# A nanobody interface with a secreted protein of Streptomyces leeuwenhoekii

## The target surface

The surface covered by the modelled binder was a patch of β-strands and adjoining loops on Secreted Protein from *Streptomyces leeuwenhoekii*. It brought together distant parts of the chain and mixed acidic, basic and nonpolar side chains. The binder was a nanobody (VHH), with the variable loops CDR1, CDR2 and CDR3 set on a conserved framework. All structures and binding outcomes described here were predicted by computation rather than measured.

Target sequence: MKTRKIGAALTVALAALAYAGAPAAADGHVQRFDGSARVTFYSTGEKLKVCDGRKDGHSAVGRLYRSDTGKTYSVWRRAGVGCSTFNYSMPEGTDVKYRACLGNWNNKTYWGCSVRVDDEA

Starting nanobody sequence: QVQLQESGGGLVQAGGSLRLSCAASGRTSSINFMGWYRQAPGKERELVATINRGGVIMYADSVRGRFTIARDNAKNTVYLQMNSLNPEDTAVYYCNALVPLSPNGYPYDYWGQGTQVTVSS

The two are predicted to dock like this:
Amino acid sequence: MKTRKIGAALTVALAALAYAGAPAAADGHVQRFDGSARVTFYSTGEKLKVCDGRKDGHSAVGRLYRSDTGKTYSVWRRAGVGCSTFNYSMPEGTDVKYRACLGNWNNKTYWGCSVRVDDEA
Amino acid sequence: QVQLQESGGGLVQAGGSLRLSCAASGRTSSINFMGWYRQAPGKERELVATINRGGVIMYADSVRGRFTIARDNAKNTVYLQMNSLNPEDTAVYYCNALVPLSPNGYPYDYWGQGTQVTVSS
Repeated sequence: MKTRKIGAALTVALAALAYAGAPAAADGHVQRFDGSARVTFYSTGEKLKVCDGRKDGHSAVGRLYRSDTGKTYSVWRRAGVGCSTFNYSMPEGTDVKYRACLGNWNNKTYWGCSVRVDDEA
Repeated sequence: QVQLQESGGGLVQAGGSLRLSCAASGRTSSINFMGWYRQAPGKERELVATINRGGVIMYADSVRGRFTIARDNAKNTVYLQMNSLNPEDTAVYYCNALVPLSPNGYPYDYWGQGTQVTVSS
């Protein structure tokens, strides 16, 4: 039986290895070219910020796909020029896809969307 | 105040390469994202690539695998290496810097003047 080796080997402290880069948020940003709608994703805390940059009677809409639900959600900034930030709870490593669009809250339509960005929670 | 100076555009034959540079000056400590957008004639400006201060990179699908973005935080400079160029890459390329990017802050951005990239067959 290996009686001699037991105590010391664990001092290697391999469990103390901190993963580099884990907290460096995988933040992403996409917008319409004129800034009329902007979407920022913050991977730390899984937040989505939707900003409306123009007083043109339209809303800004984030379109957010989440792989953990398989669904795309409309995330609205309704309160005029400015930003609204929405907190989500999703599993770490969830694939997300998002884009910034103009929209009409009264009939829940959207159009004029930016390119789509792929990211990870 | 942030100023952006682009360089490296020009005429290149299909299959060729170009390297764009964008140096930021002024109040650069608040910049989180830097990146490149492009605008072809008759089209809206679209995202090409972004990189945040922590080195997190996003690419448009149309350039993934051919373009590489890199950032030198000490020089406040972002680079775009463009390989395997084709005529569809012909556009004015614009440098972008985005500040402030906190969940509670309204983001705003600065743009360069643009540099023409023309890819001939």

Residues were numbered sequentially along each chain, without an antibody numbering scheme. Each trial was built on and compared with the current lead, initially the starting design, which the model could not place reliably on the target.

## CDR3 and CDR1

The first trial put phenylalanine in place of Pro107 in CDR3, and the design ranked worse. A rigid residue gave way to a large aromatic one, but neither version had a dependable placement from which to explain the result. Proline was retained.

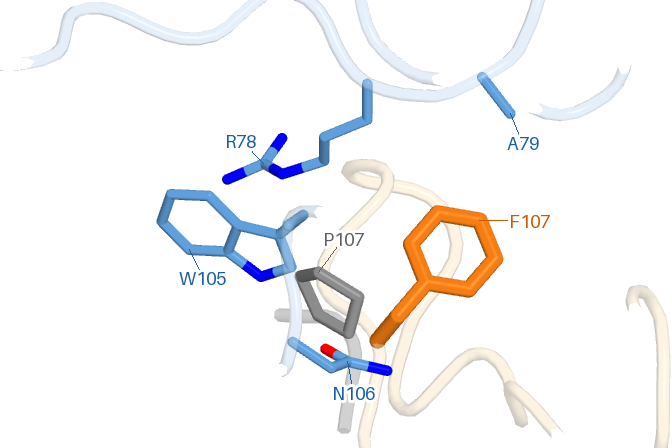
Phenylalanine in place of binder Pro107, with target Arg78, Ala79, Trp105 and Asn106; close-ups show the old side chain in gray, the new in orange and target residues in blue. Here and below, any dashes link polar atoms that lie close in one sampled model; the text follows the consensus of the predictions, so the two can differ.

The second trial combined leucine in place of Phe33 in CDR1 with methionine in place of Leu98 and lysine in place of Tyr106 in CDR3. Predicted affinity fell. The set removed aromatic rings and added a positive charge, but the complex remained uncertain and no single substitution could be blamed. None was kept.

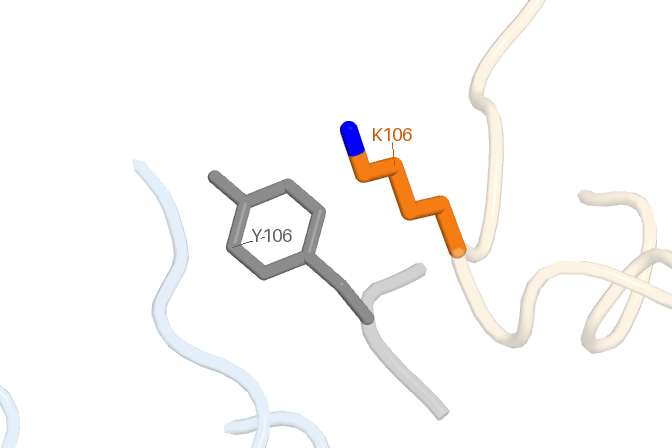
Lysine in place of binder Tyr106, with no target residue near enough to draw.

Phenylalanine in place of Tyr106 and histidine in place of Asp109, both in CDR3, were together predicted to impair binding. The loop lost a hydroxyl group and a negative charge, again with no trustworthy contacts to interpret. The starting design remained the current lead.

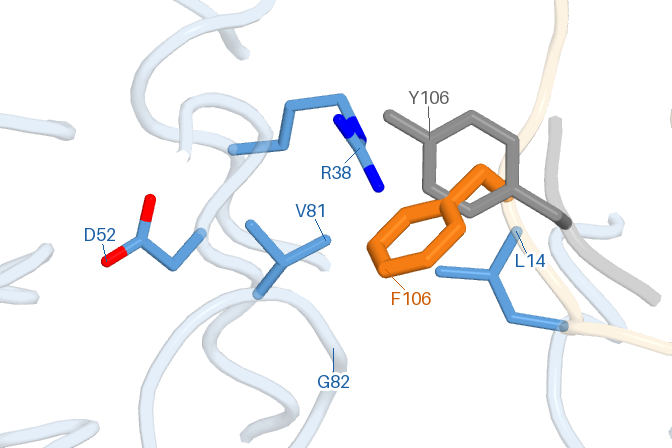
Phenylalanine in place of binder Tyr106, with target Leu14, Arg38, Asp52, Val81 and Gly82.

## Position 56 of CDR2

With lysine in place of Val56, the nanobody ranked far better and became the current lead. It now adopted a defined position, in which the lysine lay against target Asp27 and formed a salt bridge with target Asp119. Unlike the short, nonpolar valine, lysine carries a positive charge on a long, flexible chain. Pairing that charge with an acidic patch probably anchored the complex.

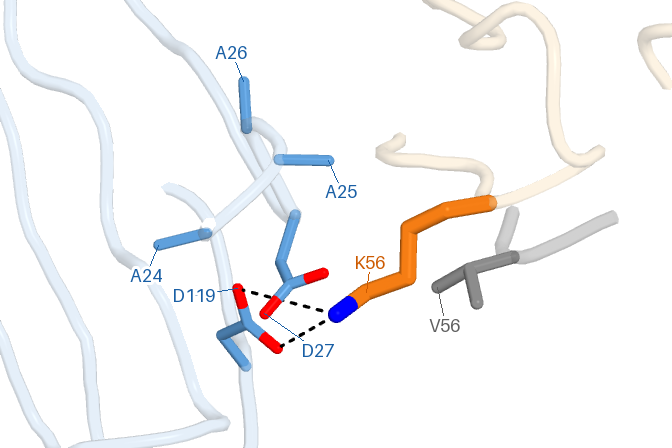
Lysine in place of binder Val56, with target Ala24 to Asp27 and Asp119.

## The loops facing target Asp27, Arg38 and Lys49

Aspartate in place of Pro107 in CDR3 caused a large decrease in predicted affinity and was discarded. The proline had rested against target Arg38, whereas the variant could not be positioned with confidence. Although an acid might have been expected to pair with arginine, the result suggested that nonpolar contact mattered more here.

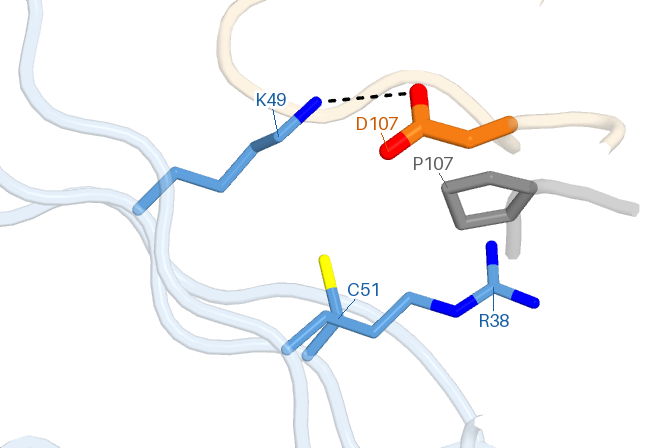
Aspartate in place of binder Pro107, with target Arg38, Lys49 and Cys51.

Glycine in place of Pro103, also in CDR3, was predicted to improve binding and was carried forward. The proline had made no consistent contact, but the glycine backbone hydrogen-bonded to target Lys49. The backbone of binder Leu101 did likewise, and binder Asn104 settled against target Cys83 and Ser84. Glycine permits backbone angles that proline forbids, which may have let the loop fit the surface more closely.

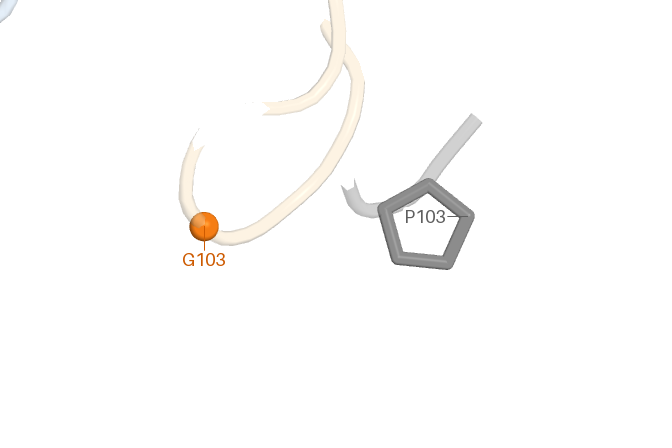
Glycine in place of binder Pro103, with no target residue near enough to draw.

The seventh trial introduced methionine in place of Asn32 in CDR1, with glutamine in place of Leu98 and proline in place of Gly105 in CDR3. It ranked far worse and was dropped. Asn32 had grazed target Ala24 and Asp27, while methionine found no stable partner. Glutamine preserved the leucine's contact with target His29 and added hydrogen bonds to it and to target Gln31.

The proline met target Gly82, but the backbone hydrogen bonds from binder residues 101, 103 and 105 to target Lys49 disappeared. A stiffened loop may have outweighed the new bonds, although the substitutions were not tested separately.

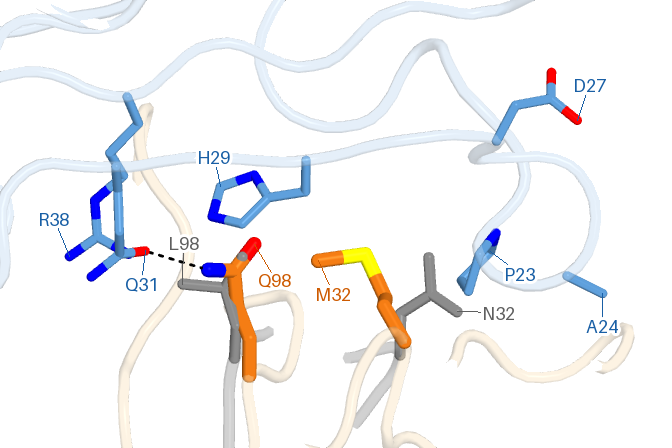
Glutamine in place of binder Leu98 and methionine in place of Asn32, with target Ala24, Asp27, His29 and Gln31.

Serine in place of Asn52 in CDR2 made the nanobody less likely to bind, by the model, and the current lead stood. Asparagine had hydrogen-bonded to the backbone of target Asp27, whereas serine only brushed target Ala26 and Asp27. The shorter side chain apparently could not span the gap.

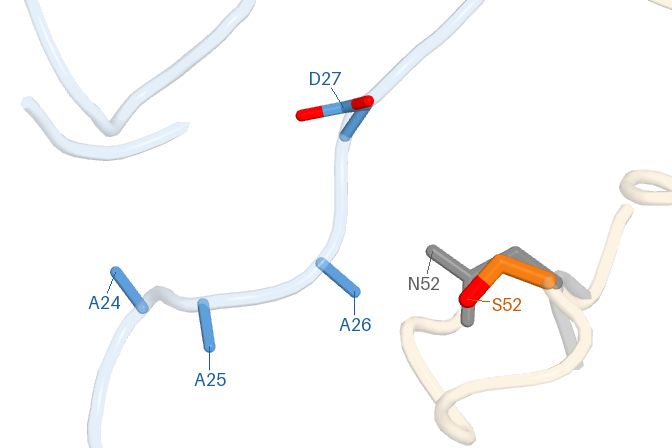
Serine in place of binder Asn52, with target Ala24 to Asp27.

The ninth trial placed arginine in place of Met58 in CDR2, with valine in place of Tyr106 and serine in place of Asp109 in CDR3. Predicted affinity fell sharply, and the set was rejected. Met58 had lain against target Gly28, Val117 and Asp119, but the nanobody shifted and arginine instead formed a salt bridge with target Asp95.

Tyr106 had hydrogen-bonded to target Arg38 and the Gly35 backbone and covered a patch including Cys51 and Cys83; valine made no lasting contact. Serine exchanged the aspartate's bonds to target Gln31 and Arg38 for a backbone pairing with target His29. With so much rearranged, the loss could not be assigned to one position.

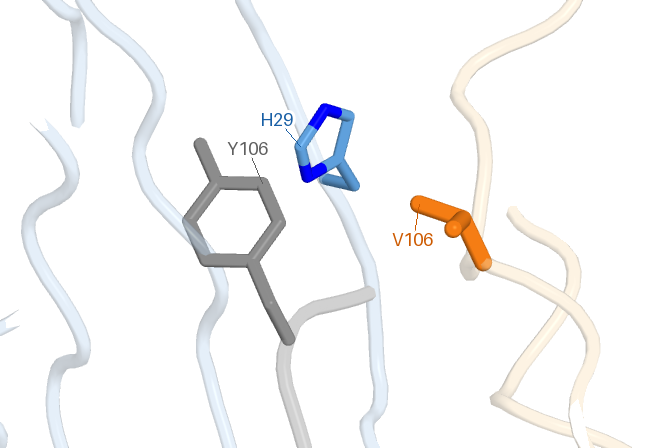
Valine in place of binder Tyr106, with target His29.

Glycine in place of Asn104 and phenylalanine in place of Pro107, both in CDR3, increased predicted affinity and entered the current lead. Glycine gave up the asparagine's hydrogen bonds to target Thr85 and only skimmed target Lys49 and Cys83. Phenylalanine kept the contact with target Arg38, added a backbone hydrogen bond to it and reached target His29.

Elsewhere, framework Glu46 met target Val115, while binder Leu101 and Gly103 lost their bonds to target Lys49. Broader aromatic packing may have offset the losses, perhaps helped by a more flexible loop. The same phenylalanine had ranked worse in the starting design, so its effect seemed to depend on context.

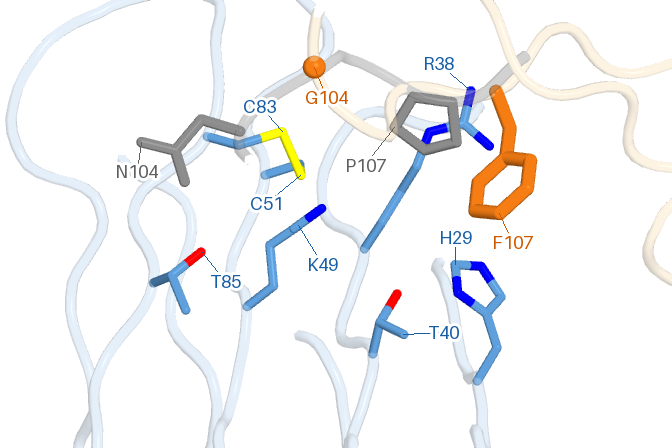
Phenylalanine in place of binder Pro107 and glycine in place of Asn104, with target His29, Arg38, Lys49, Cys83 and Thr85.

## The target segment from Pro23 to His29

The eleventh trial brought histidine in place of Phe33 in CDR1, lysine in place of Asn52 in CDR2 and glutamate in place of Gly104 in CDR3. The variant ranked far worse and was set aside. Binder Phe33 had covered target Asp27, Gly28 and His29, Asn52 had bonded to the target backbone, and Gly104 had made only glancing contact. After these changes in size and polarity, no reliable complex remained to show which mattered most.

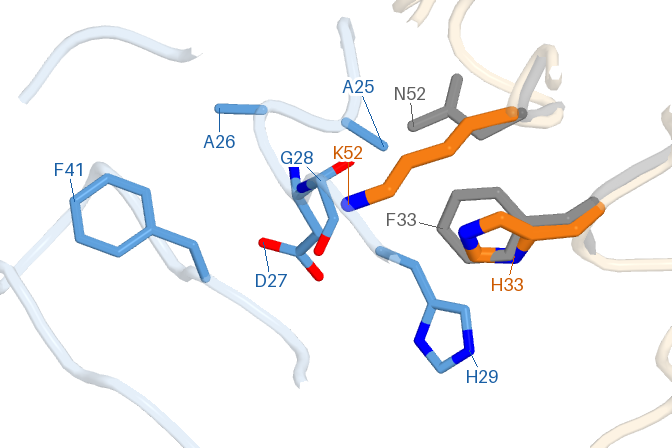
Histidine in place of binder Phe33 and lysine in place of Asn52, with target Ala25 to His29.

Leucine in place of binder Phe33, tested alone, was predicted to impair binding severely, so phenylalanine stayed. The model again failed to settle on a placement. Because leucine is also hydrophobic, the target stretch from Asp27 to His29 probably needed the size or flat face of the phenyl ring.

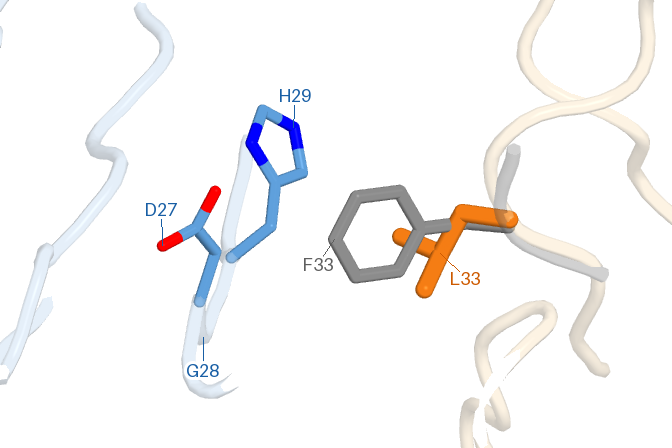
Leucine in place of binder Phe33, with target Asp27, Gly28 and His29.

The thirteenth trial joined serine in place of Asn52 in CDR2 with isoleucine in place of Pro100 and aspartate in place of Gly105 in CDR3. Predicted affinity rose, and all three were adopted. In a shifted complex, isoleucine leaned on target Pro23, where the binder's proline had lacked a regular partner. Aspartate turned the glycine's faint contact with target Lys49 into a salt bridge and also lay against target Cys83. Binder Gly103 regained its backbone bond to that lysine.

Serine again lost the hydrogen bond to target Asp27. Since it had ranked worse alone, the CDR3 substitutions were the likelier source of the gain, though neither was isolated.

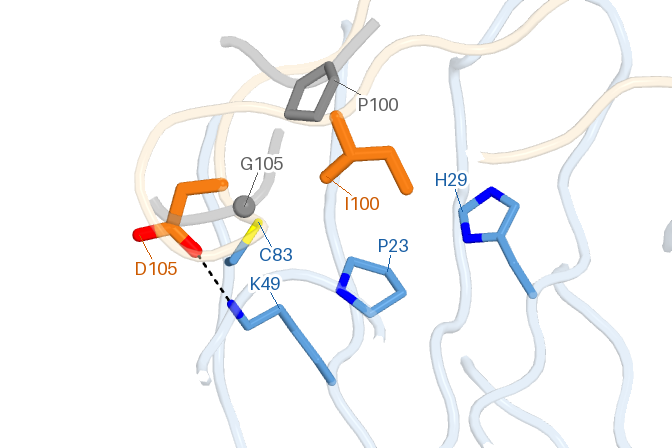
Aspartate in place of binder Gly105 and isoleucine in place of Pro100, with target Pro23, His29, Lys49 and Cys83.

## CDR3 against target His29, Gln31 and Arg38

Glutamine in place of binder Asp109 lowered predicted affinity and was not kept. It preserved the hydrogen bond to target Gln31 and added another to the backbone of target Phe33, but lost the salt bridge with target Arg38. Binder Phe107 also parted from target His29 and Cys51. Neutral hydrogen bonding appeared to be an incomplete replacement for the charge pair.

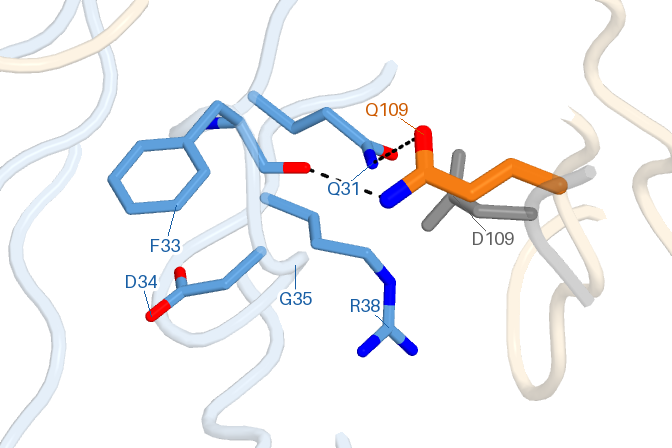
Glutamine in place of binder Asp109, with target Gln31, Phe33 and Arg38.

Carrying leucine in place of Phe107 and proline in place of Asp109, the nanobody was far less likely to bind, by the model, and the current lead was unchanged. Leucine retained contact with target His29 but not Arg38 or Cys51. Proline lost the aspartate's bonds and merely grazed target Phe33, and the binder shifted. Both positions had thus let go of target Arg38, a plausible cause of the large decline.

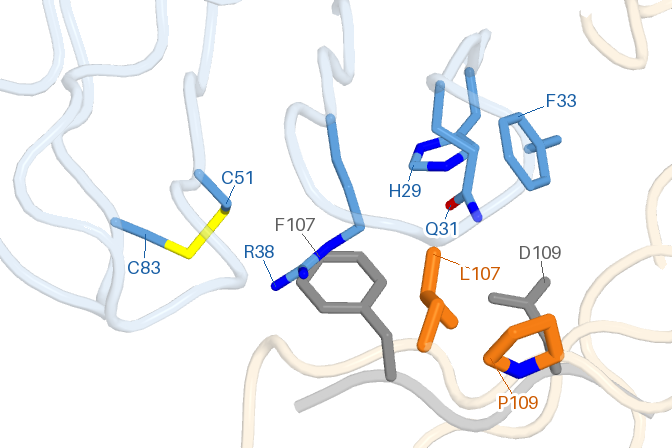
Leucine in place of binder Phe107 and proline in place of Asp109, with target His29, Gln31, Phe33, Arg38 and Cys51.

Aspartate in place of binder Leu98 ranked far worse and was rejected. Leucine had sat against target His29, while the variant had no dependable placement. Burying a short, charged side chain there may have cost more in lost hydration than the site could repay.

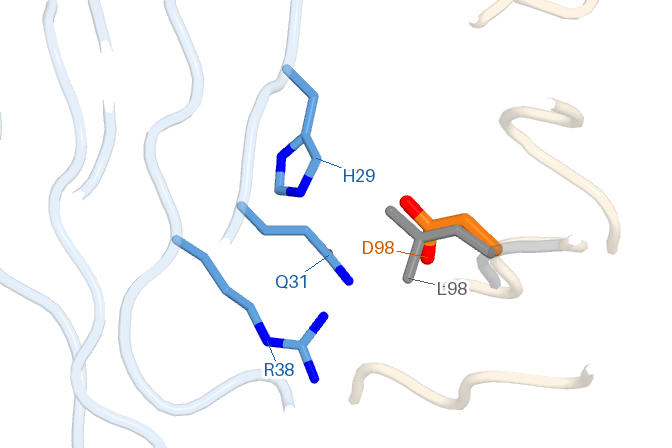
Aspartate in place of binder Leu98, with target His29, Gln31 and Arg38.

## The whole interface

The best design came from the thirteenth trial and ranked far better than the start, with a confidently predicted interface. Its new residues were Ser52 and Lys56 in CDR2, and Ile100, Gly103, Gly104, Asp105 and Phe107 in CDR3.

Final nanobody sequence: QVQLQESGGGLVQAGGSLRLSCAASGRTSSINFMGWYRQAPGKERELVATISRGGKIMYADSVRGRFTIARDNAKNTVYLQMNSLNPEDTAVYYCNALVILSGGDYFYDYWGQGTQVTVSS

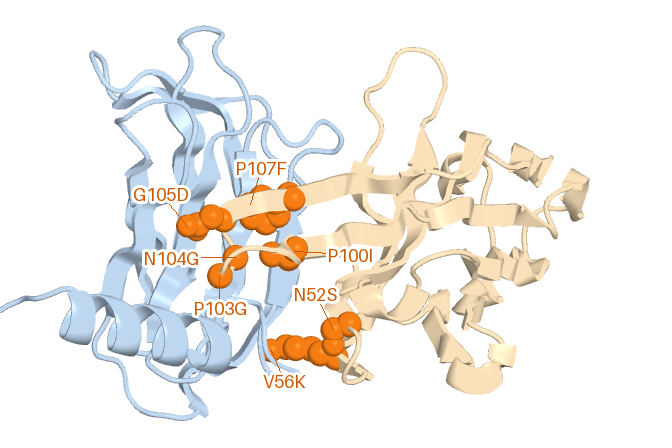
The final complex, with the target in pale blue, the binder in pale orange and side chains that differ from the start as orange spheres.

The predictions favored a binder that matched the target's charges locally: lysine at binder position 56 for target Asp119, and aspartates at 105 and 109 for target Lys49 and Arg38. Around target His29 they favored phenylalanine at binder positions 33 and 107 and leucine at 98. Nonpolar contact extended through binder Met58 to target Tyr98 and Val117, and through binder Ile100 to target Pro23, while glycines at 103 and 104 offered their backbones to target Lys49. Support for the residues chosen at 100, 104, 105 and 107 came from combined substitutions and was less direct.

The framework also contributed, although it was never varied. Its Tyr37, Glu44 and Arg45 met target Phe33, its Glu46, Leu47 and Ala60 met target Val115, and its Glu44 and Arg64 paired with target Arg32 and Asp118.

The predictions argued against placing aspartate at binder positions 98 or 107, removing the phenyl ring at 33, neutralizing the charge at 109, or shortening Asn52 without other changes. They also suggested caution with proline at 103 and 105, where the favored loop lay close to target Lys49.